# Shaping a minibinder against a LuxR family regulator

The target, a LuxR family transcriptional regulator from Nitrospirota: MRTRKKKGQAMEPLQTTESLPFLTSDIDVLTALEQKGLTKREIQVLEWVARGKTNSEIGMILQISPRTASKHLEHIYTKLGVESRTAAVVVFLEMLQESGQIQKAKTRHPPPPYS

The starting design, a 94-residue minibinder: SLKEKKRETREMFIYLKDEIKKGGLGSNELVQYLTSFYYFLQNLLKDEGEKEYLREALLQFFKFLNKYEPDDEEGGKKKKEEDDDDDDEFFLKN

Modelled complex:
Amino acid sequence: MRTRKKKGQAMEPLQTTESLPFLTSDIDVLTALEQKGLTKREIQVLEWVARGKTNSEIGMILQISPRTASKHLEHIYTKLGVESRTAAVVVFLEMLQESGQIQKAKTRHPPPPYS
Amino acid sequence: SLKEKKRETREMFIYLKDEIKKGGLGSNELVQYLTSFYYFLQNLLKDEGEKEYLREALLQFFKFLNKYEPDDEEGGKKKKEEDDDDDDEFFLKN
């Protein structure tokens, strides 16, 4: 039984994460991740994790086994000093925000109209 | 106005929290909510003086997610430590 009530606010369903831009080309973020010891493959894994992909999906995308993807994630957690998928993504998102590259690379998407 | 943007952020946070509390989500779905909330904030809070609020709102959403136990094994371990109601404290201090 659900909420029929709704959200009539300025809220719309969020976009799927597959439409979100991710920036392997963001030099400052790549450099920061490499300074934490992430390999190029681990950075690729982290980017797809941030889009919400499963280990099986990452394996298909990167042409590695799901077990290999899981092993990359264990190394990522250690190198970032985190213990969870969501924490790894928070660290990644904070790096993207500090670089400022997300704001410049993403087209201006106007927010819902304000009055 | 920043007041309006903070209201929208709180409403989105509450909406997403209610959806997540329905349960049945794995770690990959929690990440999808986290990343989507981040981009919602980026599109809403564009001014330089708003970036600290954006970061704090993101971290508050992460704090809520950290209390959630995902259904899959692909996530790492979570530490449960906080009351359910404390995650709104940041947003009540507008």

The site includes a target helix running from Arg85 to Glu98, a neighbouring turn around Gly52, and an N-terminal stretch around Thr17 and Leu20. The binder faces it mainly with helices 2 and 3.

All structures and effects described here are predictions from a structural model, plausible but untested by experiment. Each step changes the incumbent, the best design so far.

## The edges of helices 1 and 3

Step 1 changes binder Thr9 to Ile and gives a predicted gain in affinity. Neither side chain makes steady contact with the target from this helix 1 position. Elsewhere, binder Met12 now meets target Pro13, binder Leu58 meets target Leu93, and binder Asn28 hydrogen-bonds to the backbone of target Gly52. Any benefit is probably indirect, perhaps through the binder's own packing. Ile9 is carried forward.

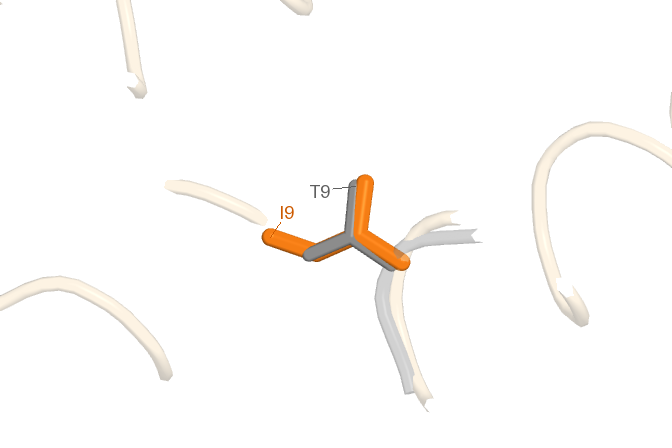
Thr9 to Ile, with the old binder overlaid on the new pose: old side chains are gray, new ones orange and target residues blue, though none is near enough to appear here. Each close-up shows one of several predicted models, with close polar atoms joined by dashes; a bond that most other predictions lack is treated as absent in the text.

In step 2, binder Glu48 to Gly is predicted to be equivalent to the incumbent. The helix 3 glutamate only grazes target Gln101, and glycine has no steady partner, so there seems little to lose. Glu48 stays.

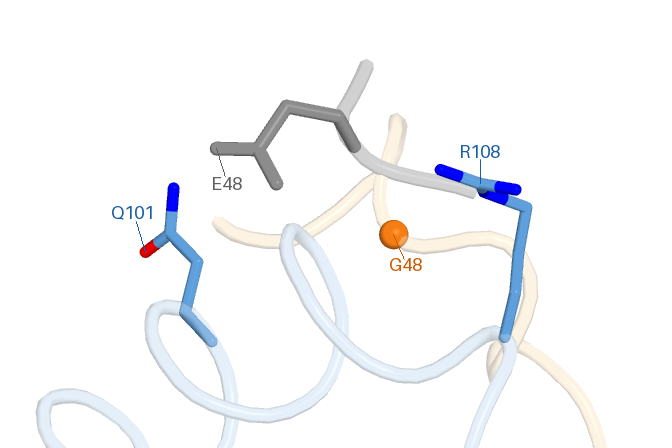
Glu48 to Gly, with target Gln101 and Arg108.

## Facing the target helix

Step 3, binder Leu34 to Phe, leads to a large loss in predicted affinity. From helix 2, leucine lies against target Thr86, Val89, Val90 and Leu93. With phenylalanine, the binder has no reliable placement. The ring is still hydrophobic, but may be too bulky and rigid for this patch. Leu34 stays.

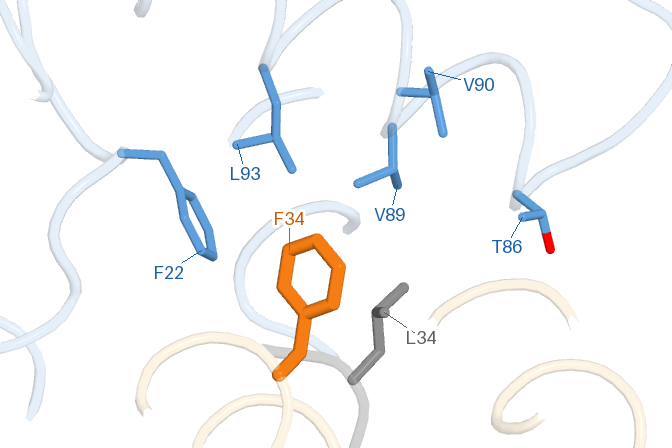
Leu34 to Phe, with target Phe22, Thr86, Val89, Val90 and Leu93.

In step 4, binder Leu34 to Val appears to impair modelled binding severely. Again no convincing complex forms. Valine is shorter and branches nearer the backbone, so it may not reach the surface that leucine covers. Since both a larger and a smaller nonpolar residue fail, shape probably matters alongside hydrophobicity. The change is dropped.

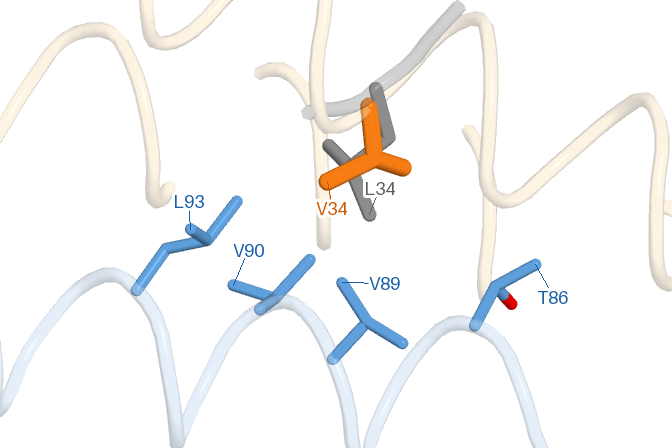
Leu34 to Val, with target Thr86, Val89, Val90 and Leu93.

Bearing Val31 to Glu, Leu54 to Ile and Phe62 to Gln, the binder of step 5 is predicted to bind far less strongly. In the incumbent, Val31 nestles among target Ala50, Gly52, Arg85, Thr86 and Val89. On helix 3, Leu54 touches target Gln97, and Phe62 covers target Thr86, Ala87 and Val90. The variant cannot be placed with confidence. Burying a charge at position 31 is a plausible cause, although these changes cannot be separated. None is kept.

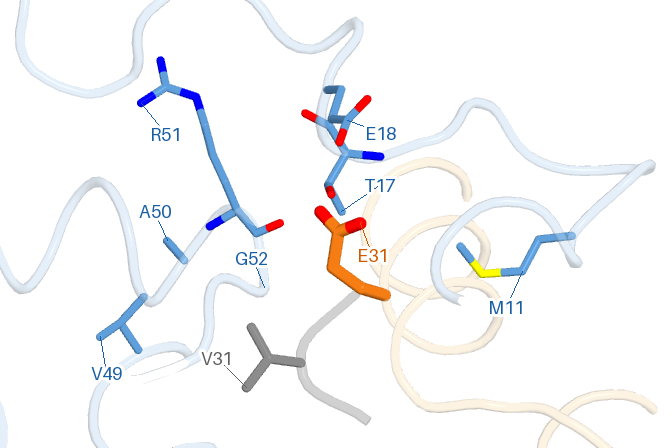
Val31 to Glu, overlaid on the earlier pose, with target Thr17, Ala50, Arg51 and Gly52.

Step 6 combines binder Lys51 to Arg with Phe62 to His, for a computed gain in affinity. Position 51, on helix 3, keeps its backbone hydrogen bond to target Gln97 and its contact with target Gln101. Histidine covers the same patch as phenylalanine while adding hydrogen bonds to target Thr86 and the backbone of Ala87.

The pose also shifts. Binder Ser27 meets target Arg85 and binder Tyr39 engages target Ser19 and the Leu20 backbone, while binder Met12, Leu16 and Asn28 give up contacts. A polar ring plausibly suits the partly polar patch, but neither change can take sole credit. Both enter the incumbent.

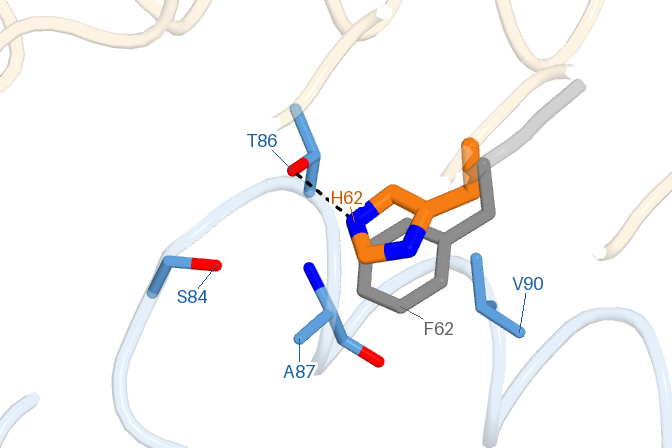
Phe62 to His, with target Ser84, Thr86, Ala87 and Val90.

## Helix 2 and the loop beyond helix 3

In step 7, binder Ser36 to Glu is modelled as equivalent to the incumbent. Serine, on helix 2, brushes target Leu14, Gln15 and Thr16, whereas glutamate finds no lasting partner. As the pose moves, binder Thr35 gains a hydrogen bond to the backbone of target Ala50, and binder Tyr39 lets go of target Ser19 and Leu20. These effects may cancel. Ser36 stays.

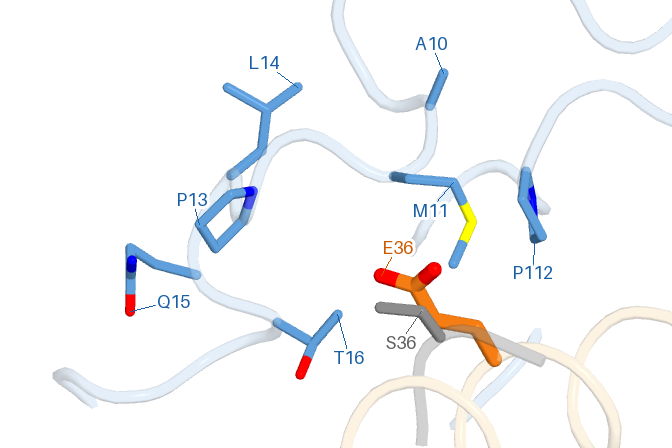
Ser36 to Glu, with target Leu14, Gln15 and Thr16.

Step 8, binder Glu73 to Asp, leaves predicted affinity at parity. This shortens a loop side chain while preserving its charge. The pose shifts, but neither residue steadily touches the target, which fits the neutral result. The incumbent stands.

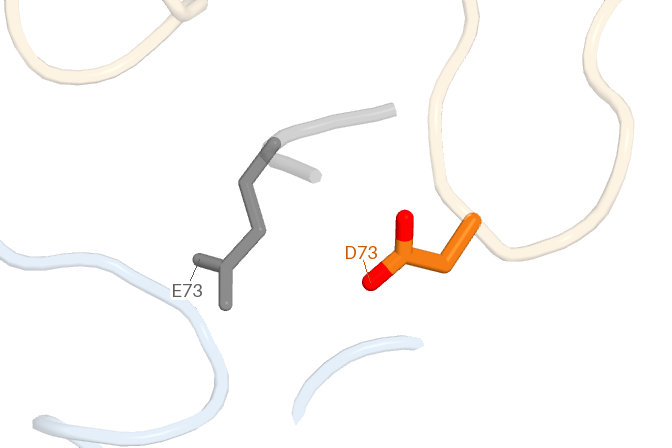
Glu73 to Asp, with the old binder overlaid on the new pose and no target residue near enough to draw.

In step 9, binder Gln32 to Leu, Phe40 to Ile and Glu73 to His together appear to have little effect on predicted binding. Leucine retains glutamine's contacts with target Thr17 and Gly52 and adds Leu14, but its side chain cannot hydrogen-bond to the Gly52 backbone. Ile40 picks up target Ala10, and His73 skims target Glu74. Binder Tyr39 loses its contact with target Ser19 and its bond to the Leu20 backbone. New packing may simply offset the losses, and the changes are set aside.

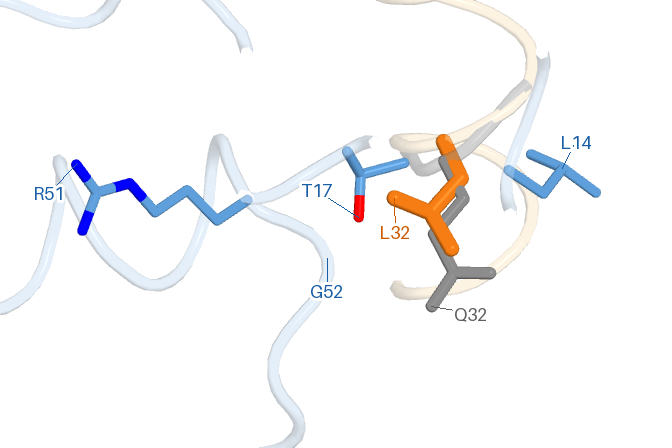
Gln32 to Leu, with target Leu14, Thr17, Arg51 and Gly52.

With Asn28 to Tyr, Thr35 to Gly and Leu58 to Met, the binder of step 10 is expected to bind much less strongly. Beforehand, Asn28 rests against target Thr54, while Thr35 and Leu58 both touch target Leu93. Afterwards, no dependable pose emerges. Glycine could remove packing and loosen helix 2, or tyrosine could crowd the target's turn, but the cause is unresolved. All are discarded.

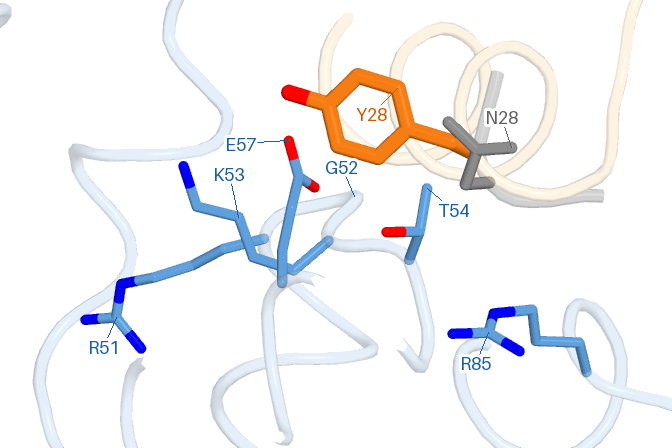
Asn28 to Tyr, overlaid on the earlier pose, with target Gly52, Lys53, Thr54 and Arg85.

Step 11 brings binder Gln32 to Lys, Thr35 to Val and Glu73 to Asp, with a predicted gain in affinity. Lysine stays against target Thr17 and Gly52 without glutamine's hydrogen bond. Valine swaps threonine's hydroxyl for a methyl group and touches target Thr17 and Leu20 as well as Leu93. Asp73 still has no steady partner. In the shifted pose, binder Asn28 regains its bond to the target Gly52 backbone, and binder Tyr39 reaches target Gln15.

A nonpolar side chain between target leucines is an attractive explanation, especially as Asp73 alone is neutral in step 8. Still, Val35 is never tested apart from Lys32. All three changes are carried forward.

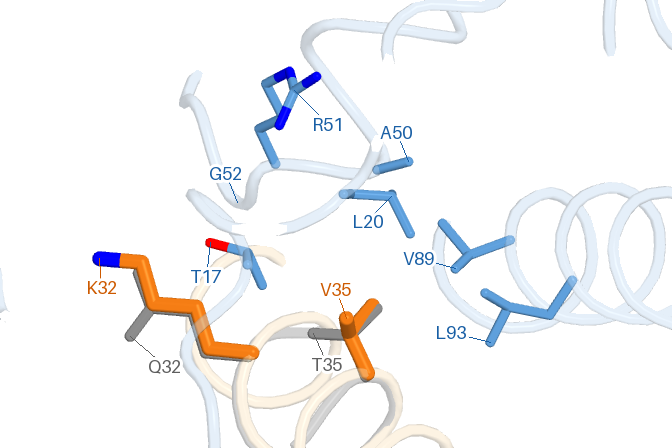
Thr35 to Val and Gln32 to Lys, with target Thr17, Leu20, Gly52 and Leu93.

In step 12, binder Asn43 to His is computed to match the incumbent. Asparagine on helix 2 lightly touches target Gln15, and histidine touches target Leu14 just as lightly. Trading marginal contacts seems to matter little, so Asn43 stays.

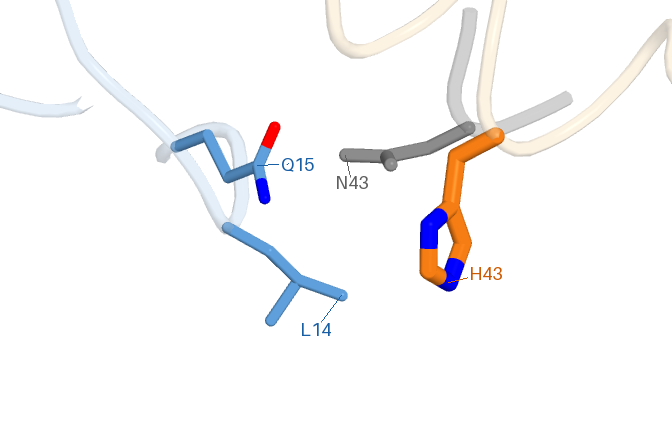
Asn43 to His, with target Leu14 and Gln15.

## Around the target's Arg85 and Thr86

Step 13, binder Lys32 to Arg, Leu34 to Arg and Leu54 to Ala, yields a large predicted loss in affinity. In the incumbent, Lys32 meets target Thr17 and Gly52, Leu34 covers the patch around target Val89, and Leu54 scarcely reaches target Gln97. The variant's placement is uncertain. Given steps 3 and 4, a long, charged residue at position 34 is the leading suspect, though it is not isolated here. Nothing is kept.

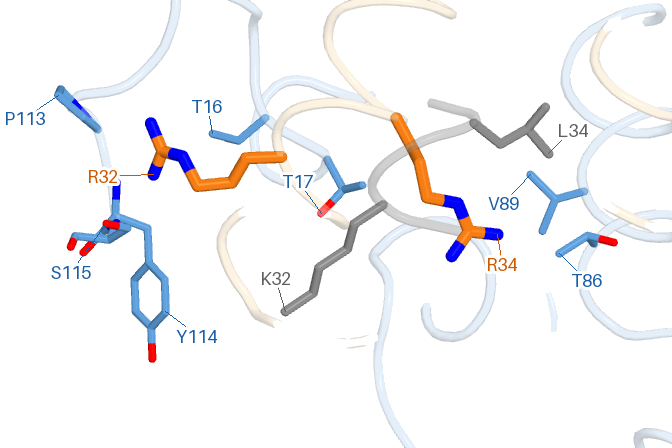
Leu34 to Arg and Lys32 to Arg, overlaid on the earlier pose, with target Thr16, Thr17, Thr86 and Val89.

In step 14, binder Asn43 to Gln, Arg51 to Glu and His62 to Leu appear to leave modelled binding about the same. Gln43 has no steady contact. Arg51 by now only brushes target Gln97 and Glu98, whereas Glu51 bonds through its backbone to target Gln97 and touches Gln101. Leucine loses histidine's hydrogen bonds but still covers target Thr86, Ala87 and Val90.

Binder Leu58 and Leu65 add contacts with target Val90 and Thr86 respectively, and binder Tyr15 bonds to the backbone of target Lys7. These gains may compensate, so hydrogen bonding at position 62 seems dispensable in this setting. The incumbent remains.

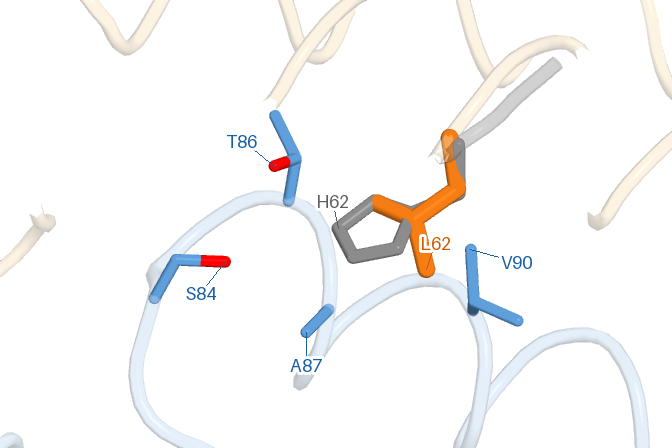
His62 to Leu, with target Ser84, Thr86, Ala87 and Val90.

Carrying Val31 to Tyr, Ser36 to Leu and Glu74 to Arg, the binder of step 15 is predicted to bind far more weakly. Before the changes, Val31 fits between the target's turn and helix, Ser36 bonds to the backbone of target Gln15, and loop residue Glu74 grazes target Pro66, Arg67 and Ser70. No trustworthy pose survives. Tyrosine may be too large for valine's space, although the other changes could contribute. All are dropped.

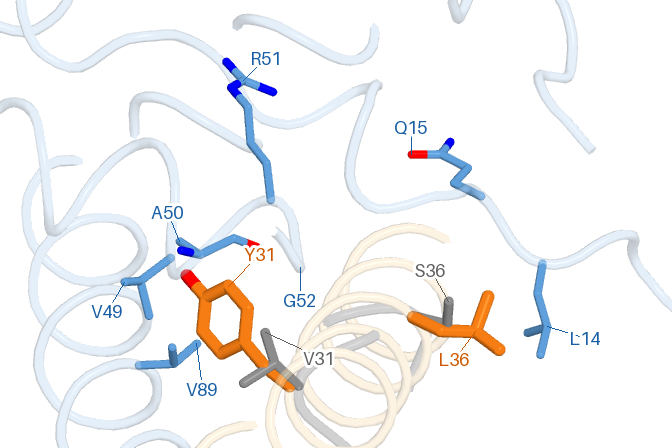
Val31 to Tyr and Ser36 to Leu, overlaid on the earlier pose, with target Gln15, Ala50, Gly52 and Val89.

Step 16 changes binder Ser27 to Phe and gives a large loss in computed affinity. Both residues touch target Arg85 from helix 2, but the pose moves. Binder Asn28 loses target Gly52 and Thr54, and binder Val31 loses target Arg85. New contacts from binder Leu58 to target Val90 and binder Glu69 to target Arg85 apparently cannot compensate. The ring probably levers helix 2 away from the turn. Ser27 stays.

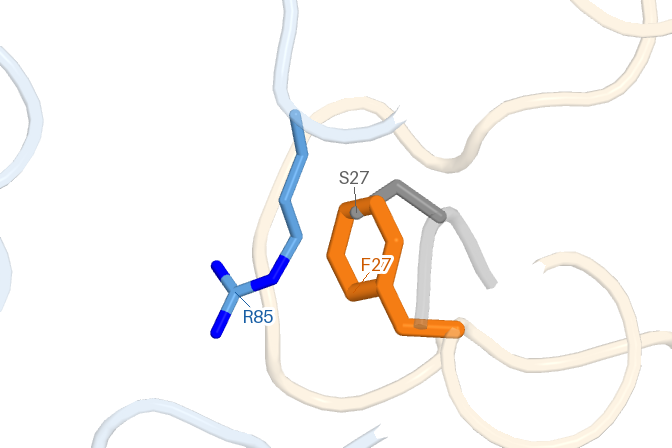
Ser27 to Phe, with target Arg85.

## The whole interface

The best design comes from step 11 and is predicted to bind far better than the start. It carries Thr9 to Ile, Gln32 to Lys, Thr35 to Val, Lys51 to Arg, Phe62 to His and Glu73 to Asp.

Its sequence: SLKEKKREIREMFIYLKDEIKKGGLGSNELVKYLVSFYYFLQNLLKDEGEREYLREALLQFHKFLNKYEPDDDEGGKKKKEEDDDDDDEFFLKN

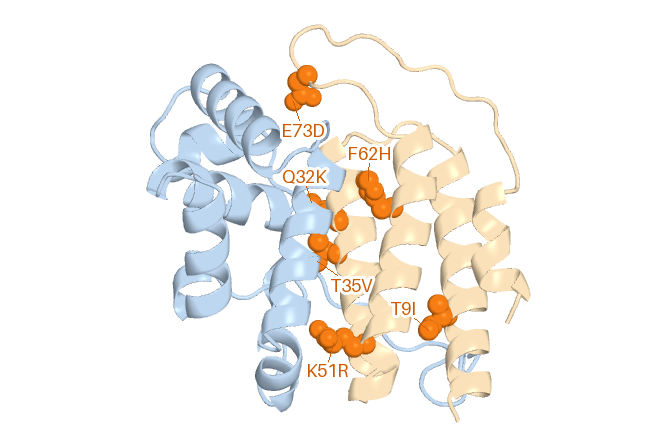
The final complex, with the target pale blue, the binder pale orange and side chains that differ from the start as orange spheres.

The predictions favor a closely fitted nonpolar face on binder helix 2. Leu34 against the target helix has the clearest support, while combined changes suggest compact valines at positions 31 and 35. Binder position 62 appears to need a side chain that covers target Thr86, Ala87 and Val90, as histidine or leucine does. Binder Tyr38 and Leu58 extend the packing over target Leu93, and Ile9 is favored away from the interface.

Polar contacts surround this face. Binder Asn28, Ser36 and Tyr39 hydrogen-bond to the target backbone, binder Arg55 forms a salt bridge with target Glu94, and binder Glu69 bonds to target Ser84, Arg85 and Thr86.

The predictions argue against bulk at binder position 27, against resizing Leu34 and, less certainly, against charged or large side chains at positions 31 and 34. The changes tried at positions 43, 48 and 73 show no benefit of their own.